# Reshaping a minibinder against an IrrE N-terminal-like domain

The target was an IrrE N-terminal-like domain-containing protein, possibly a single domain of it. Its binding site comprised two loops, one rich in acidic residues, along with a short strand and the surrounding helices.

Target sequence: MKVNILGTEYTVEEHKISEDEIMKKRQLAGYHSEESHKIVYADMSETDYIDLESDAERDTYRKQTIRHEIVHAFLSESGLSASSSEIDAWAKNEEMVDWIAIQLPKIIEACKTVGAL

Starting minibinder, 80 residues: DPDDELVEYLEQYLDRDGALALIEILREYIKNNPVESDARRFWKKRMKRAEKILKNSDDPERIKRAKRILLRIFVALFIN

Computed backbone of the complex, before any changes:
């Protein structure tokens, strides 16, 4: 799948955690790669790495993961990402809240394009 | 895979009570230390699921899988 994020084209890809070195080493359900313009999310059916109760829960968590990584991509493309890994209470940062309020309609549209709402 | 071998080795020595204790250790560490937001969200969900399995399941394969999931988080935090 492909999505445009603030003028940059990103690929959105499903990988097995067992076959993606980044997800396996760091035990992640998804990641955003600024340099390769890539959003990766985990195959939620890979029970050895993700043991979810139902297909409905797998679908819900997949969509949440994709939305989470799309938000990271917007932070990266807008130049705000440099500080977010250092902030323990990210959502309480007034600058980040204001950023979300401005960018949220664009984020929602990107999520709709890839079926993550 | 050296990480998979380590997880398999450690799982043999982790009983149910040890695994529940490991959950509390990991929760306390995550609460008090910087952790990537993607990892924090994913690890919290997996620990909650693993805890439910360890407390409520009699299926040895589900228990084994839950323990391995916890150990992978431990390896990611402290070995890698």
């Amino acid at each position: 799948m492909k999505v445009n994020i603030l003028g940059t084209e990103y690929t959105v890809e499903e990988h097995k955690i067992s076959e993606d070195e980044i997800m396996k080493k760091r035990q992640l359900a998804g990641y955003h790669s600024e340099e390769s313009h890539k959003i990766v999310y985990a195959d939620m059916s890979e029970t050895d790495y993700i043991d979810l109760e139902s297909d409905a829960e797998r679908d819900t968590y997949r969509k949440q993961t994709i939305r989470h990584e799309i938000v990271h991509a917007f932070l990266s493309e807008s130049g705000l990402s440099a500080s977010s890994s250092e902030i323990d209470a990210w959502a309480k940062n007034e600058e980040m809240v204001d950023w979300i309020a401005i960018q949220l309609p664009k984020i929602i549209e990107a999520c709709k394009t890839v079926g993550a709402l | 895979d050296p990480d998979d071998e380590l997880v398999e080795y450690l799982e043999q020595y982790l009983d149910r009570d040890g695994a529940l204790a490991l959950i509390e250790i990991l929760r306390e560490y995550i609460k008090n230390n910087p952790v990537e937001s993607d990892a924090r969200r994913f690890w919290k969900k997996r620990m909650k699921r693993a805890e439910k399995i360890l407390k409520n399941s009699d299926d040895p394969e589900r228990i084994k899988r839950a323990k391995r999931i916890l150990l992978r988080i431990f390896v990611a935090l402290f070995i890698n």

All structures and binding effects described here were predicted, not measured. Each design was made from, and compared with, the best one so far, called the template. Substitutions always refer to the binder.

## Design 1

Asp3→Val + Asp4→His + Phe42→Pro + Arg46→Asp was predicted to be deleterious. In the template, the two aspartates paired with target Lys25 and Lys24, Phe42 nestled among target Ile17, Leu28, Ala29, Ile50 and Tyr61, and Arg46 hydrogen-bonded to target Gln27 and the Tyr49 backbone. The variant could not be placed reliably. Proline may have disturbed helix 3, but its effect was not isolated.

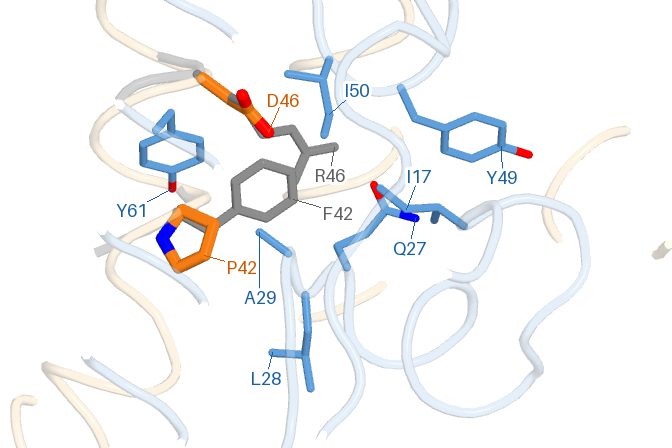
Phe42→Pro and Arg46→Asp laid onto the template's pose near target Gln27, Tyr49 and Tyr61, with old side chains gray, new ones orange and target residues blue. Dashes in these pictures mark polar contacts in a single prediction; the text counts only contacts that most of the models share.

## Design 2

Phe78→Ile was predicted to be neutral and was not kept. Neither side chain at this helix 4 position made lasting contact with the target.

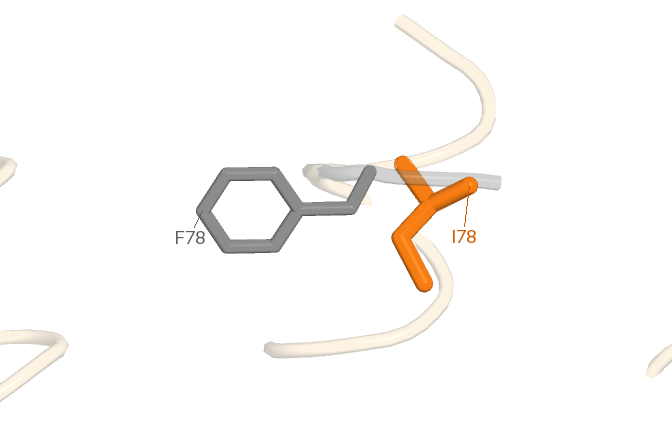
Phe78→Ile, with no target residue close enough to draw.

## Design 3

The calculation disfavored Asp4→Leu + Ala39→Phe + Phe42→Met + Arg65→His. These substitutions removed the salt-bridge partners of target Lys24 and Asp51, took away the ring at 42 and added bulk beside target Arg26 and Leu28. No dependable binding pose emerged to show which mattered.

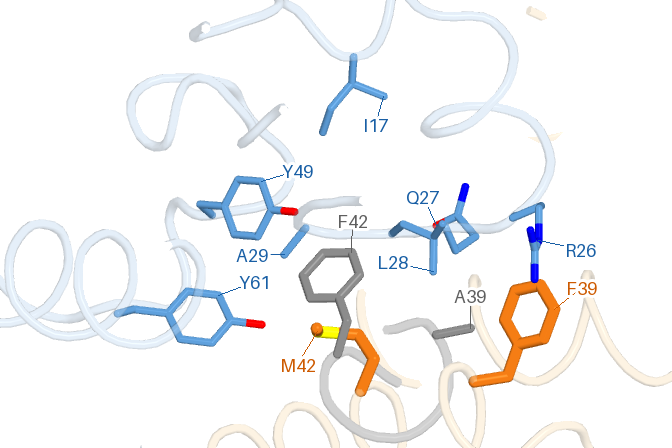
Phe42→Met and Ala39→Phe near target Arg26, Leu28 and Tyr61.

## Design 4

Lys45→Phe was predicted to be strongly beneficial. The lysine, in helix 3, had paired with target Glu57 and leaned against Tyr61. Phenylalanine kept the Tyr61 contact and also reached target Ile50 and Leu52. Covering this hydrophobic patch apparently outweighed the loss of salt bridges, including those from binder Arg49 and Lys52 to target Glu53. This design became the template.

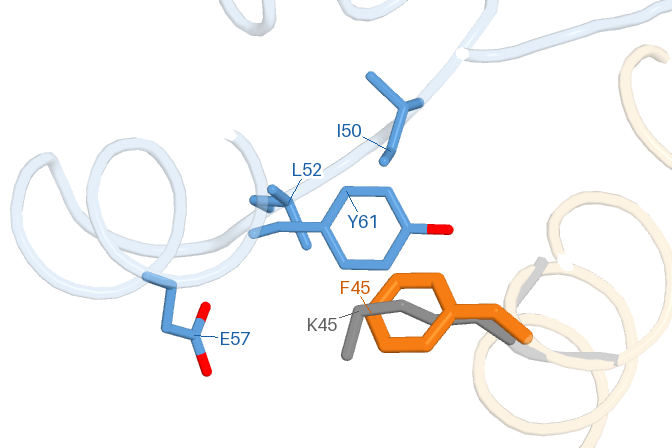
Lys45→Phe among target Ile50, Leu52, Glu57 and Tyr61.

## Design 5

Ala39→Ser was disfavored by the calculation. Both side chains only grazed target Arg26 and Leu28. Elsewhere, binder Arg41 lost its packing against target Thr65, while binder Arg49 regained its bridge to target Glu53. These shifts offered no clear explanation.

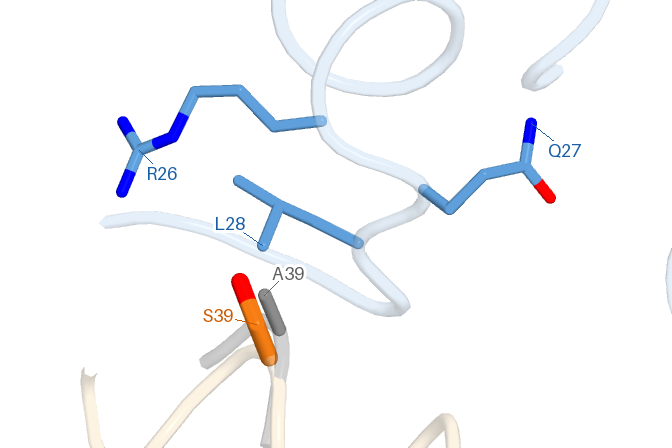
Ala39→Ser beside target Arg26, Gln27 and Leu28.

## Design 6

Asp3→Arg + Arg41→Met + Phe45→Tyr + Arg65→Met was predicted to be strongly deleterious. The charged partners of target Lys25, Asp98 and Asp51 disappeared, and the ring that had covered the hydrophobic patch gained a hydroxyl. With no reliable pose, the cause remained uncertain.

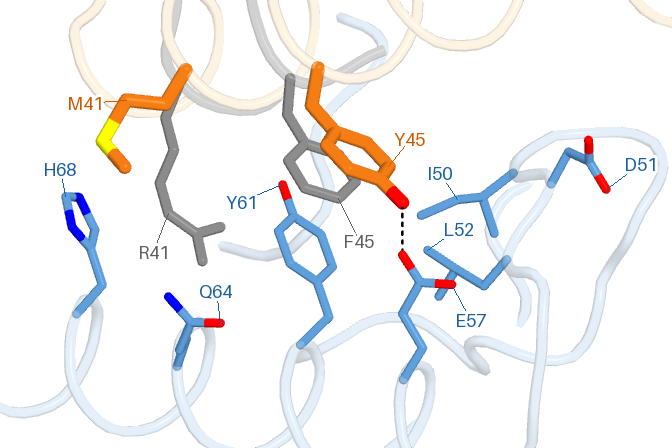
Arg41→Met and Phe45→Tyr near target Leu52, Tyr61 and His68.

## Design 7

Arg41→Pro + Trp43→Ala + Arg46→Gln + Ala66→Ile came out neutral in the prediction. Position 41 gave up its bonds to target Tyr61, Thr65 and Asp98, and positions 43 and 46 let go of target Gln27. Meanwhile, binder Ile66 and Arg62 gained packing against target Asp51. Either the gains offset the losses or the lost contacts contributed little. The template stayed unchanged.

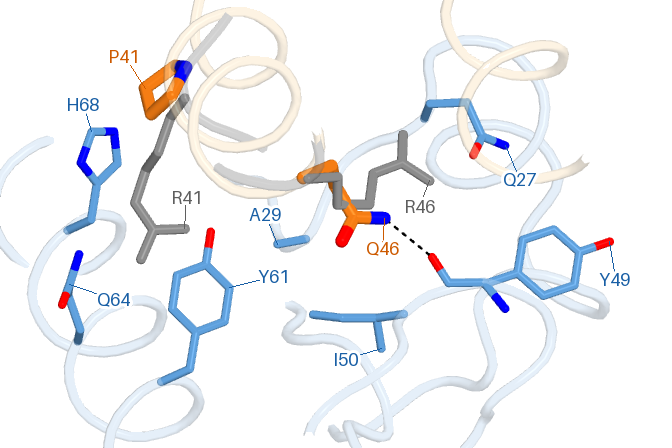
Arg41→Pro and Arg46→Gln near target Gln27, Tyr49, Tyr61 and His68.

## Design 8

The calculation strongly disfavored Phe42→Leu. The phenylalanine had touched both target loops as well as Ile17 and Tyr61, and without it no trustworthy pose was found. Leucine, though hydrophobic, probably lacked the reach and flat shape to fill this pocket.

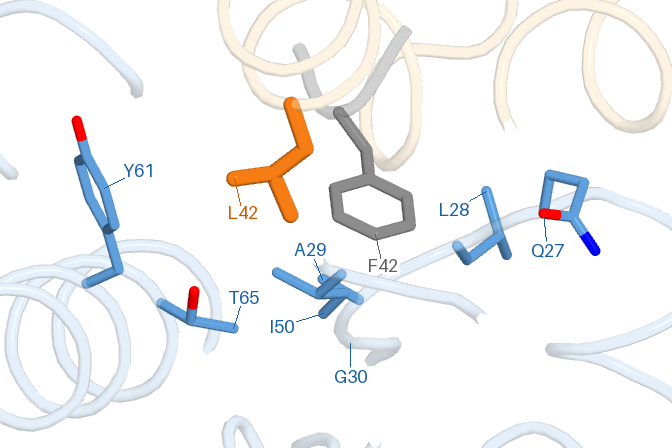
Phe42→Leu among target Leu28, Ala29, Ile50 and Tyr61.

## Design 9

Asp38→His + Arg41→Ser + Ile69→Lys + Arg72→Ile was predicted to be highly deleterious. In the template, Asp38 and Arg41 met target His68, while Ile69 and Arg72 rested on target Tyr49. Contacts from both helices 3 and 4 were thus put at risk, and the variant's placement was too uncertain to interpret.

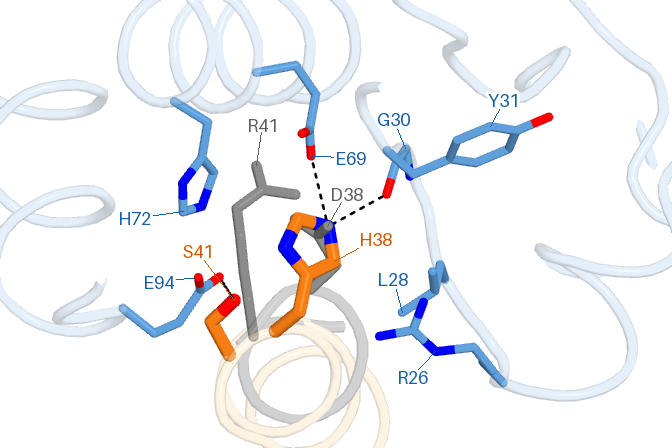
Asp38→His and Arg41→Ser near target Glu69, His72 and Glu94.

## Design 10

Trp43→Ser + Ala66→Val + Lys67→Met + Phe78→Ile was favored by the calculation. Ser43 gave up the tryptophan's hydrogen bonds to the target backbone at Arg26 and Gln27, and positions 67 and 78 stayed off the interface. Binder Val66 and Arg62 now packed against target Asp51, and binder Ile69 reached target Ile50. A closer fit of helix 4 on this loop may explain the gain, although no substitution could be credited alone. All four entered the template.

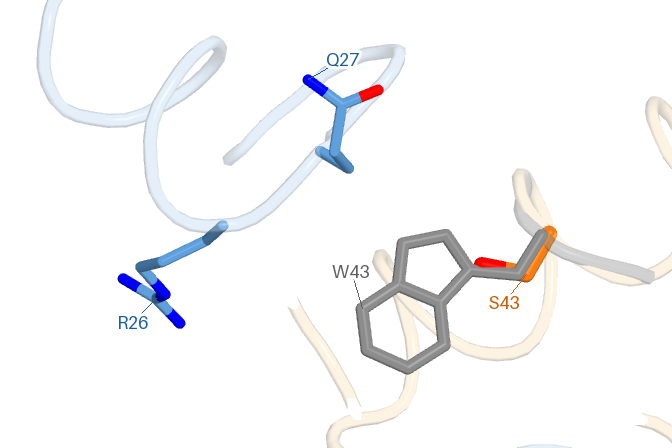
Trp43→Ser beside target Arg26 and Gln27.

## Design 11

On the new template, Phe42→Leu was predicted to be deleterious. Leucine stayed in the pocket but lost target Ile17 and Gln27, while binder Phe45 and Ile69 both lost target Ile50. The smaller side chain seemed to loosen the neighboring packing too.

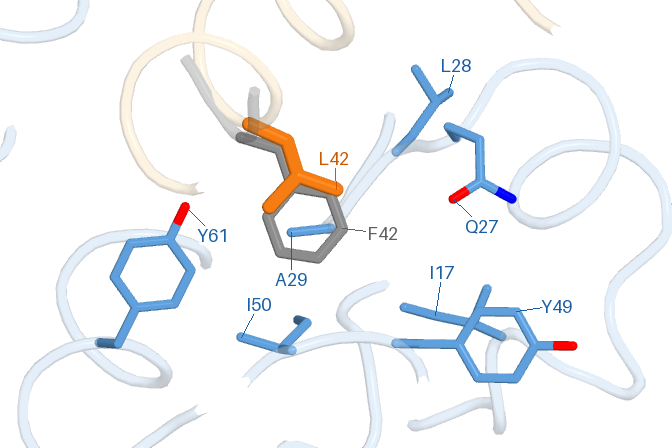
Phe42→Leu with target Ile17, Gln27, Ile50 and Tyr61.

## Design 12

The calculation heavily disfavored Asp38→Pro + Arg40→Lys + Phe45→Trp + Arg68→Lys. Position 38 lost its hydrogen bond to target His68, position 40 its salt bridge to target Glu95, and position 68 a glancing contact with target Asp48. Trp45 touched the same residues as phenylalanine had. The contacts pointed to trouble at the start of helix 3, without clearing the tryptophan.

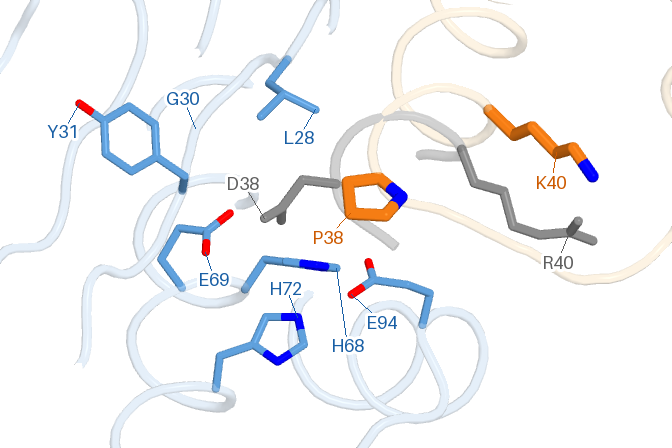
Asp38→Pro and Arg40→Lys near target His68, Glu69 and Glu94.

## Design 13

For Asp17→Glu, the predicted effect was neutral, and the template was retained. The substitution preserved the charge at a helix 2 position with no persistent target contact.

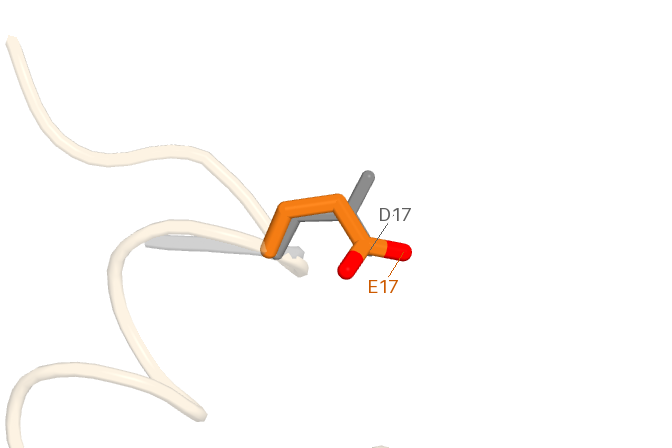
Asp17→Glu, with no target residue near enough to show.

## Design 14

Arg62→Leu was predicted to be deleterious. From helix 4, the arginine had formed salt bridges with target Asp51 and Glu53, whereas leucine merely brushed Asp51. A long, positive side chain appeared to suit this acidic stretch.

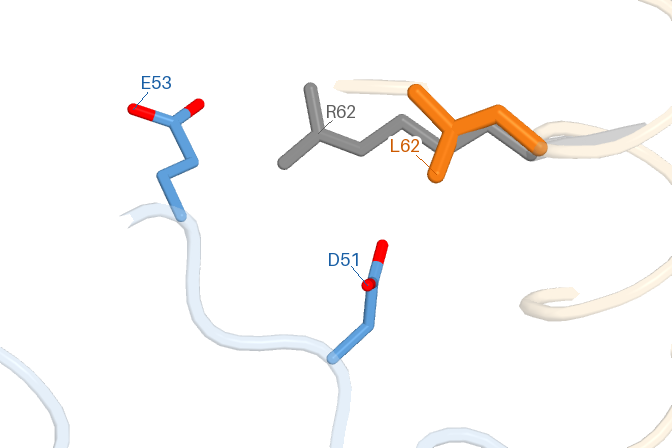
Arg62→Leu facing target Asp51 and Glu53.

## Design 15

Asp38→Leu was strongly disfavored by the calculation. Leucine traded the hydrogen bond to target His68 for packing against target Glu94, and binder Arg40 and Arg41 lost their holds on target Glu95 and Thr65, respectively. Despite lying near the like charge of target Glu69, the aspartate probably helped seat this end of helix 3.

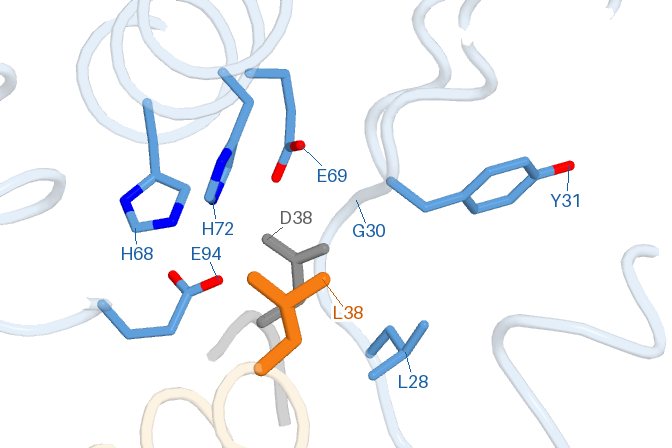
Asp38→Leu near target His68, Glu69, His72 and Glu94.

## Design 16

Ala39→Ser + Ser43→Gln + Arg46→Gln + Val66→Leu was predicted to be deleterious. Ser39 and Gln43 gained hydrogen bonds to the target's Arg26 backbone and Gln27, respectively, and Leu66 still met target Asp51. However, binder Gln46 lost target Gln27, and binder Glu36 and Asp38 lost their bonds to target Arg26 and His68. The new bonds apparently did not repay the losses.

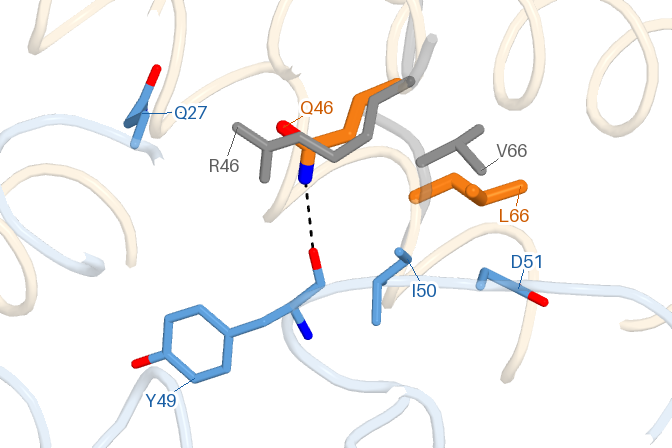
Arg46→Gln and Val66→Leu near target Gln27, Tyr49 and Asp51.

## Design 17

The calculation disfavored Ile53→Glu. This helix 3 isoleucine had only skimmed target Asp51. Its replacement brought a negative charge close to both Asp51 and the target's own Glu53, making repulsion a likely cause.

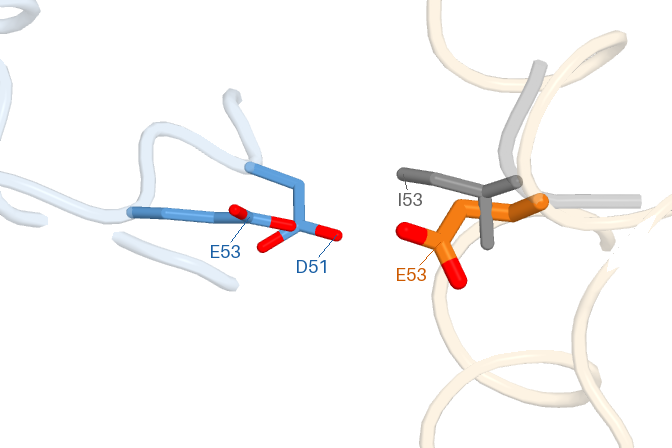
Binder Ile53→Glu opposite target Asp51 and Glu53.

## Design 18

Ala76→His was predicted to be deleterious. Alanine, in helix 4, had rested against target Gln27. Histidine kept that contact, packed against target Arg26 and hydrogen-bonded to the target backbone at Lys25 and Arg26. The added contacts left the result unexplained.

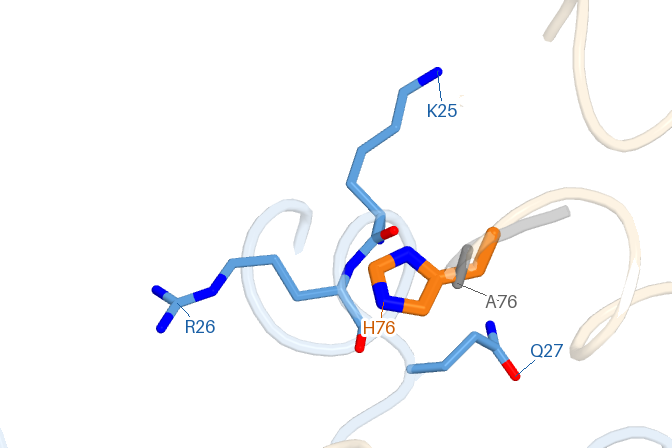
Ala76→His beside target Lys25, Arg26 and Gln27.

## Design 19

Asp3→Glu + Asp4→Tyr + Phe45→Tyr + Arg62→His was strongly disfavored by the calculation. Tyr45 kept the hydrophobic contacts and added a hydrogen bond to target Glu57. Positions 3 and 4 lost their salt bridges to target Lys25 and Lys24, and His62 held only target Asp51, through a hydrogen bond and packing. Lost charge pairing was a plausible cause, though the tyrosine may have contributed.

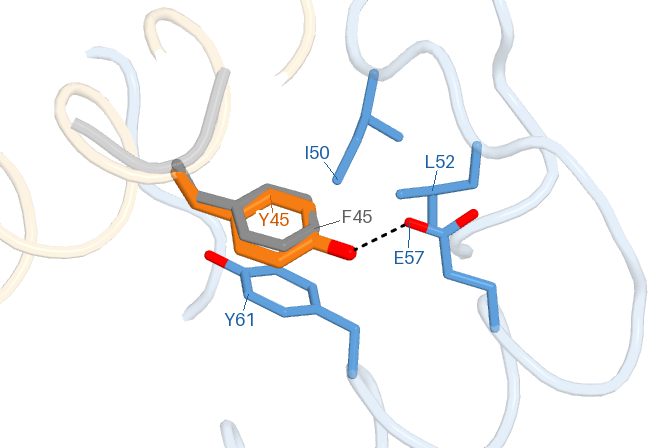
Phe45→Tyr among target Ile50, Leu52, Glu57 and Tyr61.

## What this target wants from a binder

Design 10 was the best overall, carrying Trp43→Ser + Lys45→Phe + Ala66→Val + Lys67→Met + Phe78→Ile. The calculation strongly favored it over the starting binder, and its interface was predicted with confidence.

Final sequence: DPDDELVEYLEQYLDRDGALALIEILREYIKNNPVESDARRFSKFRMKRAEKILKNSDDPERIKRVMRILLRIFVALIIN

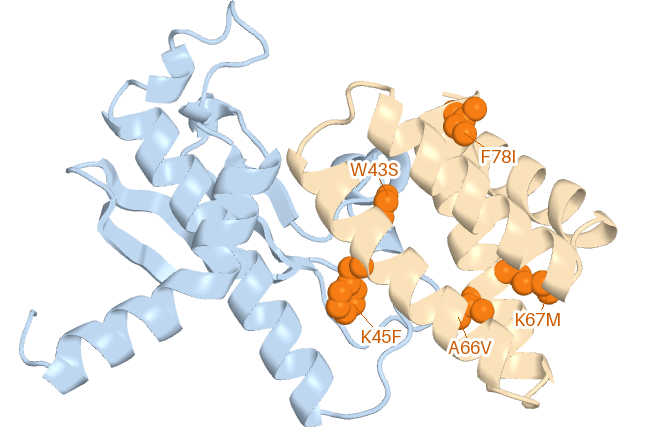
The final complex, with the target pale blue, the binder pale orange and side chains that differ from the start as orange spheres.

The predictions favored two phenylalanines on binder helix 3: Phe42 in the pocket between the target's loops, and Phe45 on target Ile50, Leu52 and Tyr61. Around them, they favored Asp38 bonding to target His68, Arg62 pairing with target Asp51 and Glu53, and alanine at binder positions 39 and 76. The best design also set aliphatic Val66 and Ile69 against the acidic loop and N-terminal aspartates against target Lys24 and Lys25, although none was tested alone. Binder Trp43 appeared dispensable.

The predictions argued against leucine at binder position 38, 42 or 62, serine at 39, histidine at 76 and a negative charge at 53. Tyrosine and tryptophan at 45 appeared only in disfavored combinations, so their own effects remained unresolved. Overall, well-fitted aromatic packing and matched charges seemed to count for more than extra hydrogen bonds.